Tuning a minibinder against a bacterial cupin domain-containing protein

The target was a bacterial cupin domain-containing protein: MIIHRNAMKTELKEHMRGGDGTVTLVHFDSAENMKNCRLMAELTIPPGASIGEHSHDEETEYYIILSGTGIVVDEGTERAVGPGDVVVTGNGASHSIRNSGSVPLVFHAVIVTYGTEA

The starting design was a 70-residue minibinder: GRSRYRFDDDPDAPFMPNEEAYRRWRLNRPPLTLENGQETFAYAYRASGGAYTAAQLATIDRSLRRRVNQ

Predicted starting complex, target first:
Amino acid sequence: MIIHRNAMKTELKEHMRGGDGTVTLVHFDSAENMKNCRLMAELTIPPGASIGEHSHDEETEYYIILSGTGIVVDEGTERAVGPGDVVVTGNGASHSIRNSGSVPLVFHAVIVTYGTEA
Amino acid sequence: GRSRYRFDDDPDAPFMPNEEAYRRWRLNRPPLTLENGQETFAYAYRASGGAYTAAQLATIDRSLRRRVNQ
């Protein structure tokens, strides 16, 4: 099955998680169609924008960095990220990410949920 | 060529002739379980047009494997 990019849903989120500016999400599919996954999207954070601090419980979020540069705050520690990096956050940990450069920060966000019931 | 290189510090990862061969091997490994998210990242990789590097795939796979072993 091929999912054409122009059929994917685009969402604009202002002040995502309390951050600055507007983040664009292009959803590859909806959570209802994905097993053990509630988010699979390409995110674009323009210069000066950010996703505010938030946490992930009983799930793991992956940011797969494709282009641009950013600063991730992971449990209060700043780390620079760029193309080729993967940010992994789960098990109650919190993070935020901001565009630290002058070009769009583009990454894929994938949230894997645990398949085991508590 | 016949040269083979290490693209991953995972001891189970084979030496591969080039990065493209390694990426195909990493992506096409049998899933540990459907709950481990390996099919999820195979889907993301296809939907993205093959955007992920070998190093990114290796990091994802190690993260998924740690969750299965808990």

Every structure and binding effect here was predicted by computer, and none was measured.

1. The first mutant was D12A+R67Q. The binder's D12, in a loop, had no stable partner, while R67 in helix 3 rested against target Y114. With these swaps made, the binder was predicted to bind far better, and it became the template for subsequent mutants. Q67 hydrogen-bonded to target T60, Y62 and Y114 and lay against T60 and Y114, while A12 met target L39. The binder also shifted, bringing its W25 onto target A31. Glutamine may have fitted this polar patch better than the longer arginine, but either swap could have driven the gain.

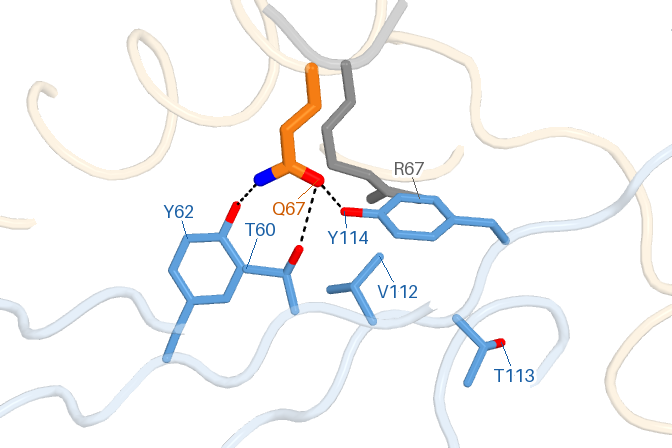
R67Q beside target T60, Y62 and Y114, with the old side chain in gray, the new one in orange and target residues in blue. Throughout, dashed lines are the polar contacts of just the one model drawn; the description keeps to bonds found in a majority of the models.

2. A12F+A44I enlarged two alanines: A12 had touched target L39, and A44 in helix 2 had touched target M40. Compared with the template, the computed effect on binding was negative. F12 now met target A31 and I44 met target V110, while the binder's T40 and F41 lost their respective contacts with target C37 and Y62. A branched side chain at 44 may have disturbed the seating of helix 2, though F12 could also have contributed.

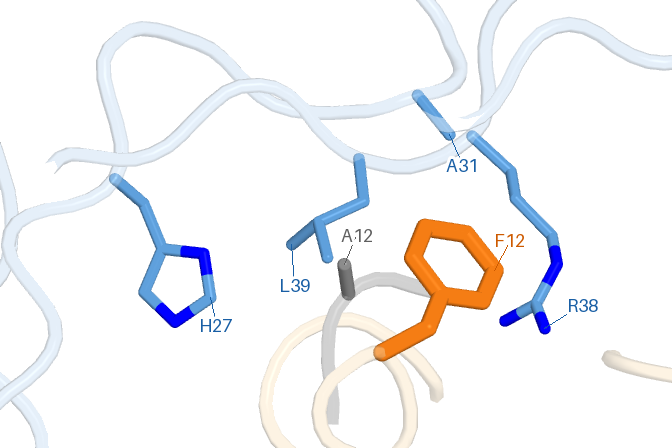
A12F with target H27, A31, R38 and L39.

3. In D9W+Q56I, loop residue D9 had only grazed target K13 and R17. Q56, in helix 3, had nestled against target I64, G84 and V86 and hydrogen-bonded to the backbone of I65 and D85. According to the prediction, the pair made the binder far worse at holding the target. No reliable bound arrangement emerged. Isoleucine's side chain cannot make glutamine's hydrogen bonds, which is a plausible cause, although the bulky W9 was not tested separately.

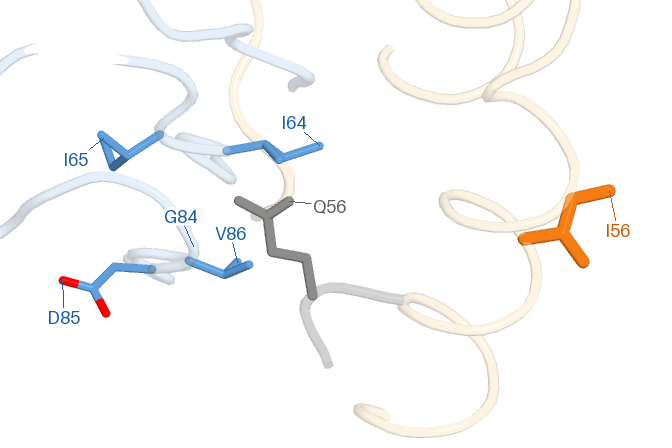
Q56I laid onto the template's pose, near target I64, I65, G84, D85 and V86.

4. R29E+Q67G changed loop residue R29, which had hydrogen-bonded to target T113 and the backbone of K35 and C37, and Q67, which had bonded to target T60, Y62 and Y114. In silico, affinity fell far below the template's. The binder moved, E29 found no lasting partner, and G67 merely brushed target Y114. Reversing one charge and removing the other side chain probably loosened both sites, and glycine may also have destabilized the helix.

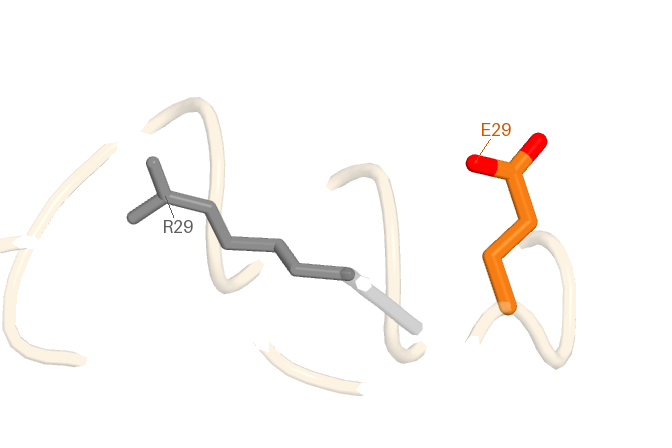
R29E with the old binder laid onto the new pose and no target residue near enough to draw.

5. Next came P30G+Q56H. The loop backbone at P30 had hydrogen-bonded to target N36 and G115, and Q56 had bonded to the backbone of target I65 and D85. This mutant was expected to bind about as well as the template. G30 kept only the bond to target N36. H56 still lay against target I64, G84 and V86, now bonding to the backbone of I65 and G84. Histidine, also a hydrogen-bond donor, apparently could do glutamine's job.

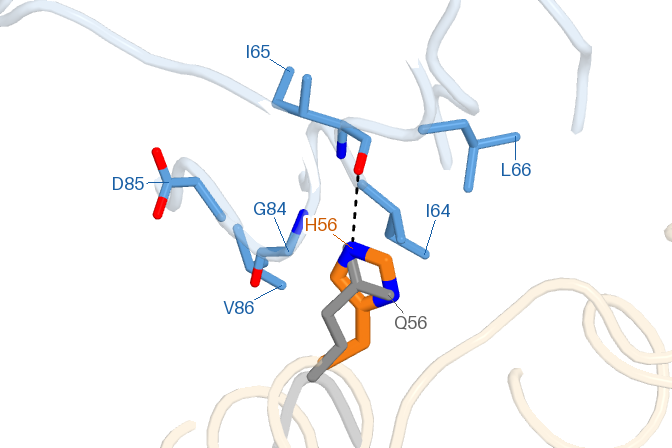
Q56H among target I64, I65, G84, D85 and V86.

6. A12I+Q67Y replaced the alanine beside target L39 and the glutamine bonded to target T60, Y62 and Y114. With both in place, the binder was predicted to bind about equally well. I12 touched target A31, and Y67 leaned on target T60, G90 and Y114 without glutamine's hydrogen bonds. The ring's broad surface may have compensated, suggesting that filling this site mattered more than any particular bond.

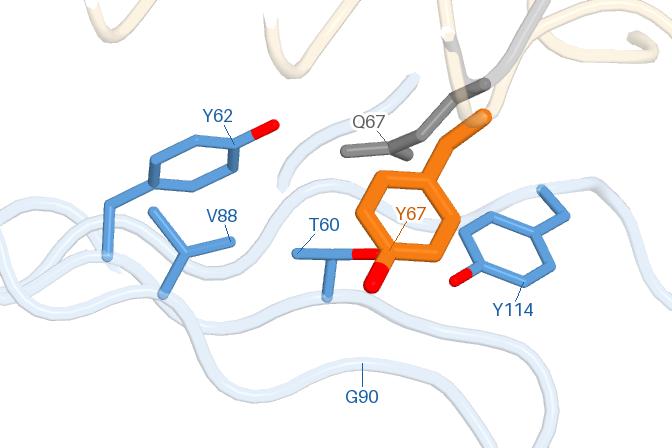
Q67Y beside target T60, Y62, G90 and Y114.

7. In D10Q+L27R, loop residue D10 had formed a salt bridge with target R38, while L27 in helix 1 had no consistent contact. The computed outcome was positive for binding, and this mutant became the new template. Q10 gave up the salt bridge and only skimmed target K9, while R27 bonded through its backbone to target T116. Nearby, the binder's Y22 gained contacts with target R38 and E59, and its W25 with target T113. Helix 1 may have settled more favorably, but neither swap can take the credit alone.

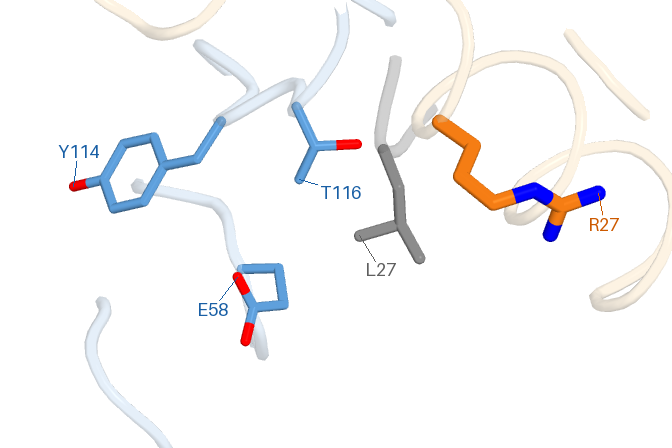
L27R near target E58, Y114 and T116.

8. P11A+F41L altered a loop proline that had grazed target K9 and a helix 2 phenylalanine seated on target Y62, I64, V110 and V112. The prediction left the binder no better or worse at holding the target. A11 made only glancing contacts, and L41 had no steady ones. The binder shifted, its P14 meeting target R38 and its L32 meeting target N36. These gains may have offset the missing ring, but the contacts did not clearly explain the tolerance.

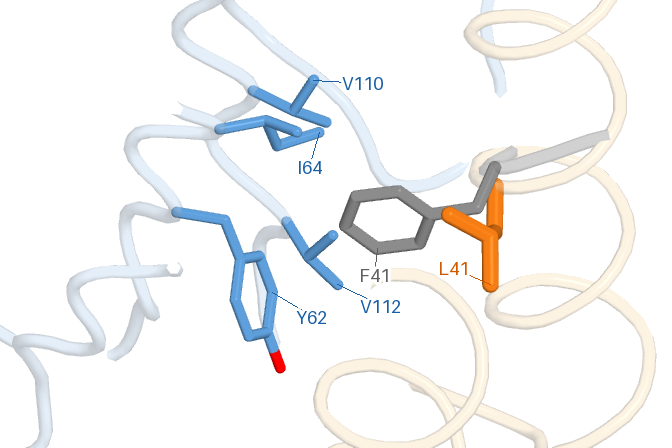
F41L with target Y62, I64, V110 and V112.

9. P31Y+Q56D changed P31, a loop residue in light contact with target N36 and G115 through E117, along with Q56, the partner of the target backbone at I65 and D85. Modelled affinity dropped far below the template's, and the binder could not be placed with confidence. Aspartate is shorter than glutamine and normally cannot donate a side-chain hydrogen bond, so it probably suited that backbone poorly. Losing the proline might also have loosened the loop.

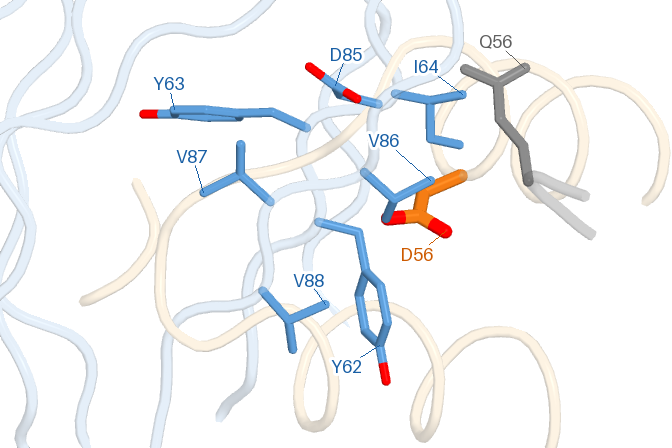
Q56D laid onto the template's pose, near target Y62, I64, D85 and V86.

10. F7R+Y52F involved two loop positions. F7 had brushed target K9, while Y52 had lain against target I64, L66 and H108 and hydrogen-bonded to H108. The mutant was expected to hold the target about as tightly as the template did. R7 had no regular partner, and F52 kept its ring against target I64 and H108. The ring therefore seemed more important than the hydroxyl.

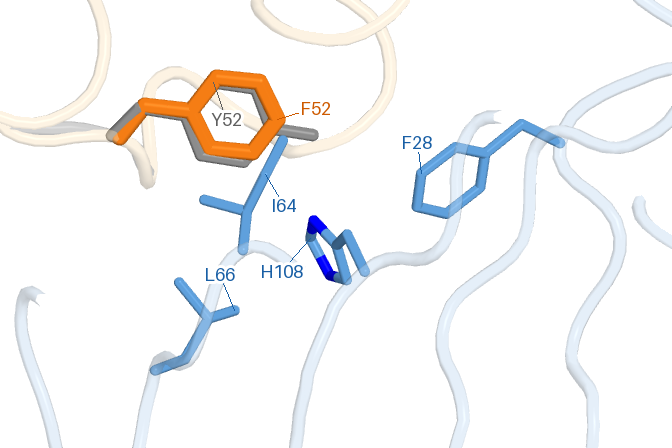
Y52F among target F28, I64, L66 and H108.

11. In L32V+S63F, loop residue L32 had rested on target Y114, and S63 in helix 3 had touched and hydrogen-bonded to target Y62. Once these swaps were made, predicted binding was far worse. V32 moved to target N36 and V112, and F63 lay against target Y62 and V88 without the bond. The binder shifted, and its W25 lost target T113. A large ring in serine's place may have pushed it out of position, though the shorter V32 could share the blame.

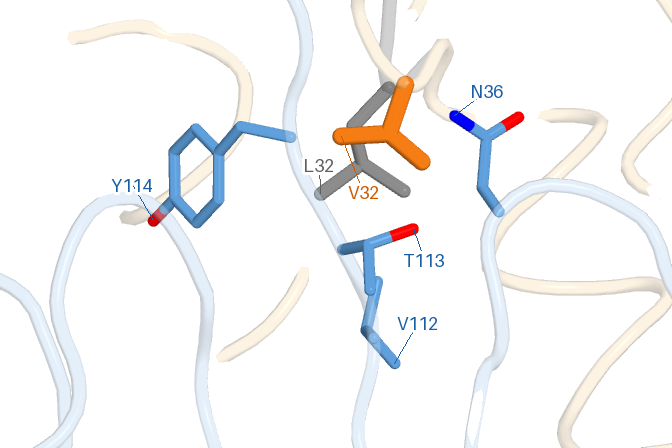
L32V near target N36, V112, T113 and Y114.

12. Y22S+T40W replaced a helix 1 tyrosine that had covered target R38, E59 and T113, bonding to E59, and a helix 2 threonine that had touched target C37. Against the template, the computed result was strongly negative for binding. S22 hardly reached the target, while W40 spread across target M34, K35 and C37. In the shifted pose, the binder's R26 paired with target E59 but also approached the like-charged R38. Lost aromatic contact, crowding at 40 and charge repulsion were all plausible causes.

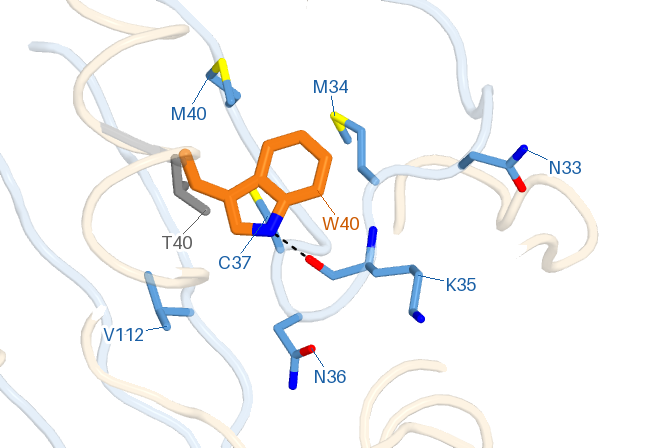
T40W beside target M34, K35, C37 and M40.

13. Q56L+S63W changed two polar residues of helix 3, which had bonded to the target's I65 and D85 backbone and to its Y62, respectively. According to the prediction, the binder became much worse at holding the target. L56 still touched target I64 and V86, and W63 met target Y62 and V88, but neither made hydrogen bonds, and the pose shifted. Hydrophobic bulk apparently could not replace the polar fit along this helix.

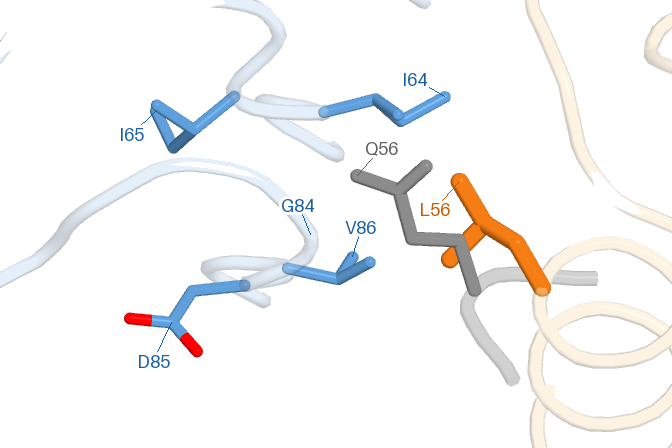
Q56L with target I64, I65, G84, D85 and V86.

14. L32K+Q56L put a lysine where leucine had leaned on target Y114, and a leucine where glutamine had bonded to the target backbone. In silico, affinity declined steeply from the template's, leaving no trustworthy pose to inspect. Leucine's inability to form side-chain hydrogen bonds was again a likely factor, although a charge at 32 may have added its own cost.

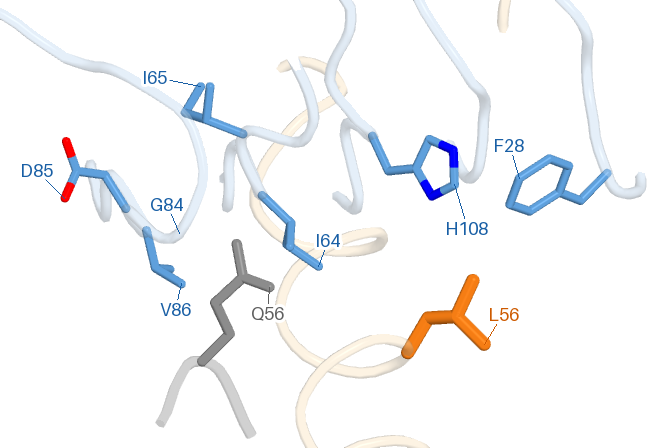
Q56L laid onto the template's pose, near target I64, I65, D85 and V86.

15. In W25Y+Y43R, W25 of helix 1 had touched target A31, R38 and T113. Y43 of helix 2 had contacted target M1, I3, M34 and M40 and hydrogen-bonded to D29. The mutant was expected to bind about as well as the template. Y25 bonded to the backbone of target A31, M34 and C37. R43 formed a salt bridge with target D29, bonded to the N33 backbone and stayed against M34 and M40. New polar contacts may have balanced the lost packing.

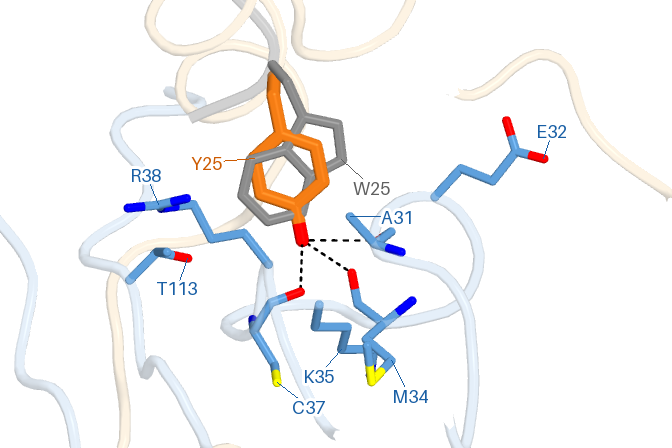
W25Y among target A31, M34, C37, R38 and T113.

16. P14R+Y43R placed arginines at P14, a loop position without a steady partner, and at Y43, which had bonded to target D29 amid hydrophobic neighbors. With this pair, the binder was predicted to bind worse than the template. R14 formed a salt bridge with target E11 and R43 repeated its earlier contacts, but the binder's Y22 lost its bond to target E59 and its W25 left target T113. Perhaps the proline had helped shape the loop, or W25Y had previously masked a cost of R43.

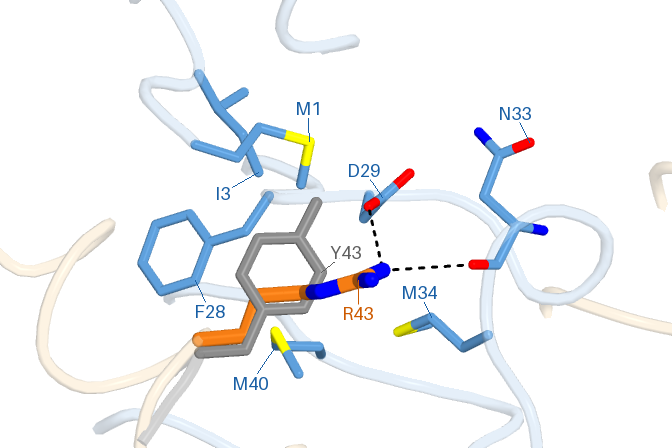
Y43R near target D29, N33, M34 and M40.

17. R27L+F41I restored leucine at 27, where the backbone had bonded to target T116, and replaced the ring seated on target Y62, I64, V110 and V112. Computed against the template, the outcome was flat for binding. Both new residues made only faint contacts, while the binder's L32 gained a backbone bond to target Y114 and its Q67 bonded to target N91. Such adjustments may have compensated, and neither R27 nor F41 appeared indispensable.

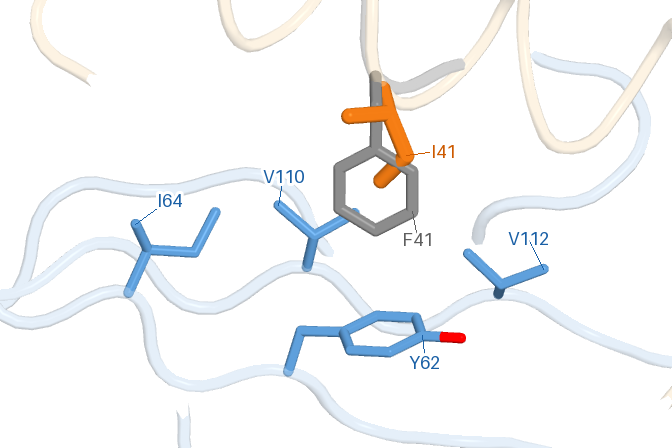
F41I with target Y62, I64, V110 and V112.

The best design in the series was mutant 7, carrying D10Q+D12A+L27R+R67Q. It was predicted to bind far better than the start, with a confidently modelled interface.

Its sequence was: GRSRYRFDDQPAAPFMPNEEAYRRWRRNRPPLTLENGQETFAYAYRASGGAYTAAQLATIDRSLRRQVNQ

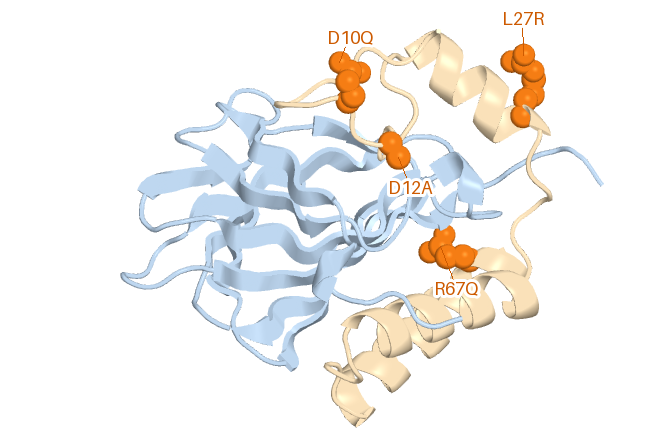
The final complex, with the target in pale blue, the binder in pale orange and side chains that differ from the start as orange spheres.

What did this target want? Along the binder's helix 3, the predictions favored a hydrogen-bond donor at 56, glutamine or histidine, facing the target backbone around I65. They also favored a small polar residue at 63 beside target Y62, and glutamine or tyrosine at 67 near target Y114. Elsewhere, the best design used aromatic rings at 22 and 25 around target R38 and T113, a loop from 29 to 32 along the target's tail, tyrosine at 43 beside target D29, and a ring at 52 against target I64 and H108. Position 41 accepted leucine or isoleucine despite phenylalanine's extensive contacts.

The predictions disfavored mutants with aliphatic or acidic residues at 56, extra bulk at 40, 44 or 63, serine at 22, valine or lysine at 32, or glutamate at 29 with glycine at 67. Added salt bridges did not guarantee better predicted binding. Because every swap came with a partner, these preferences remain inferences from pairs.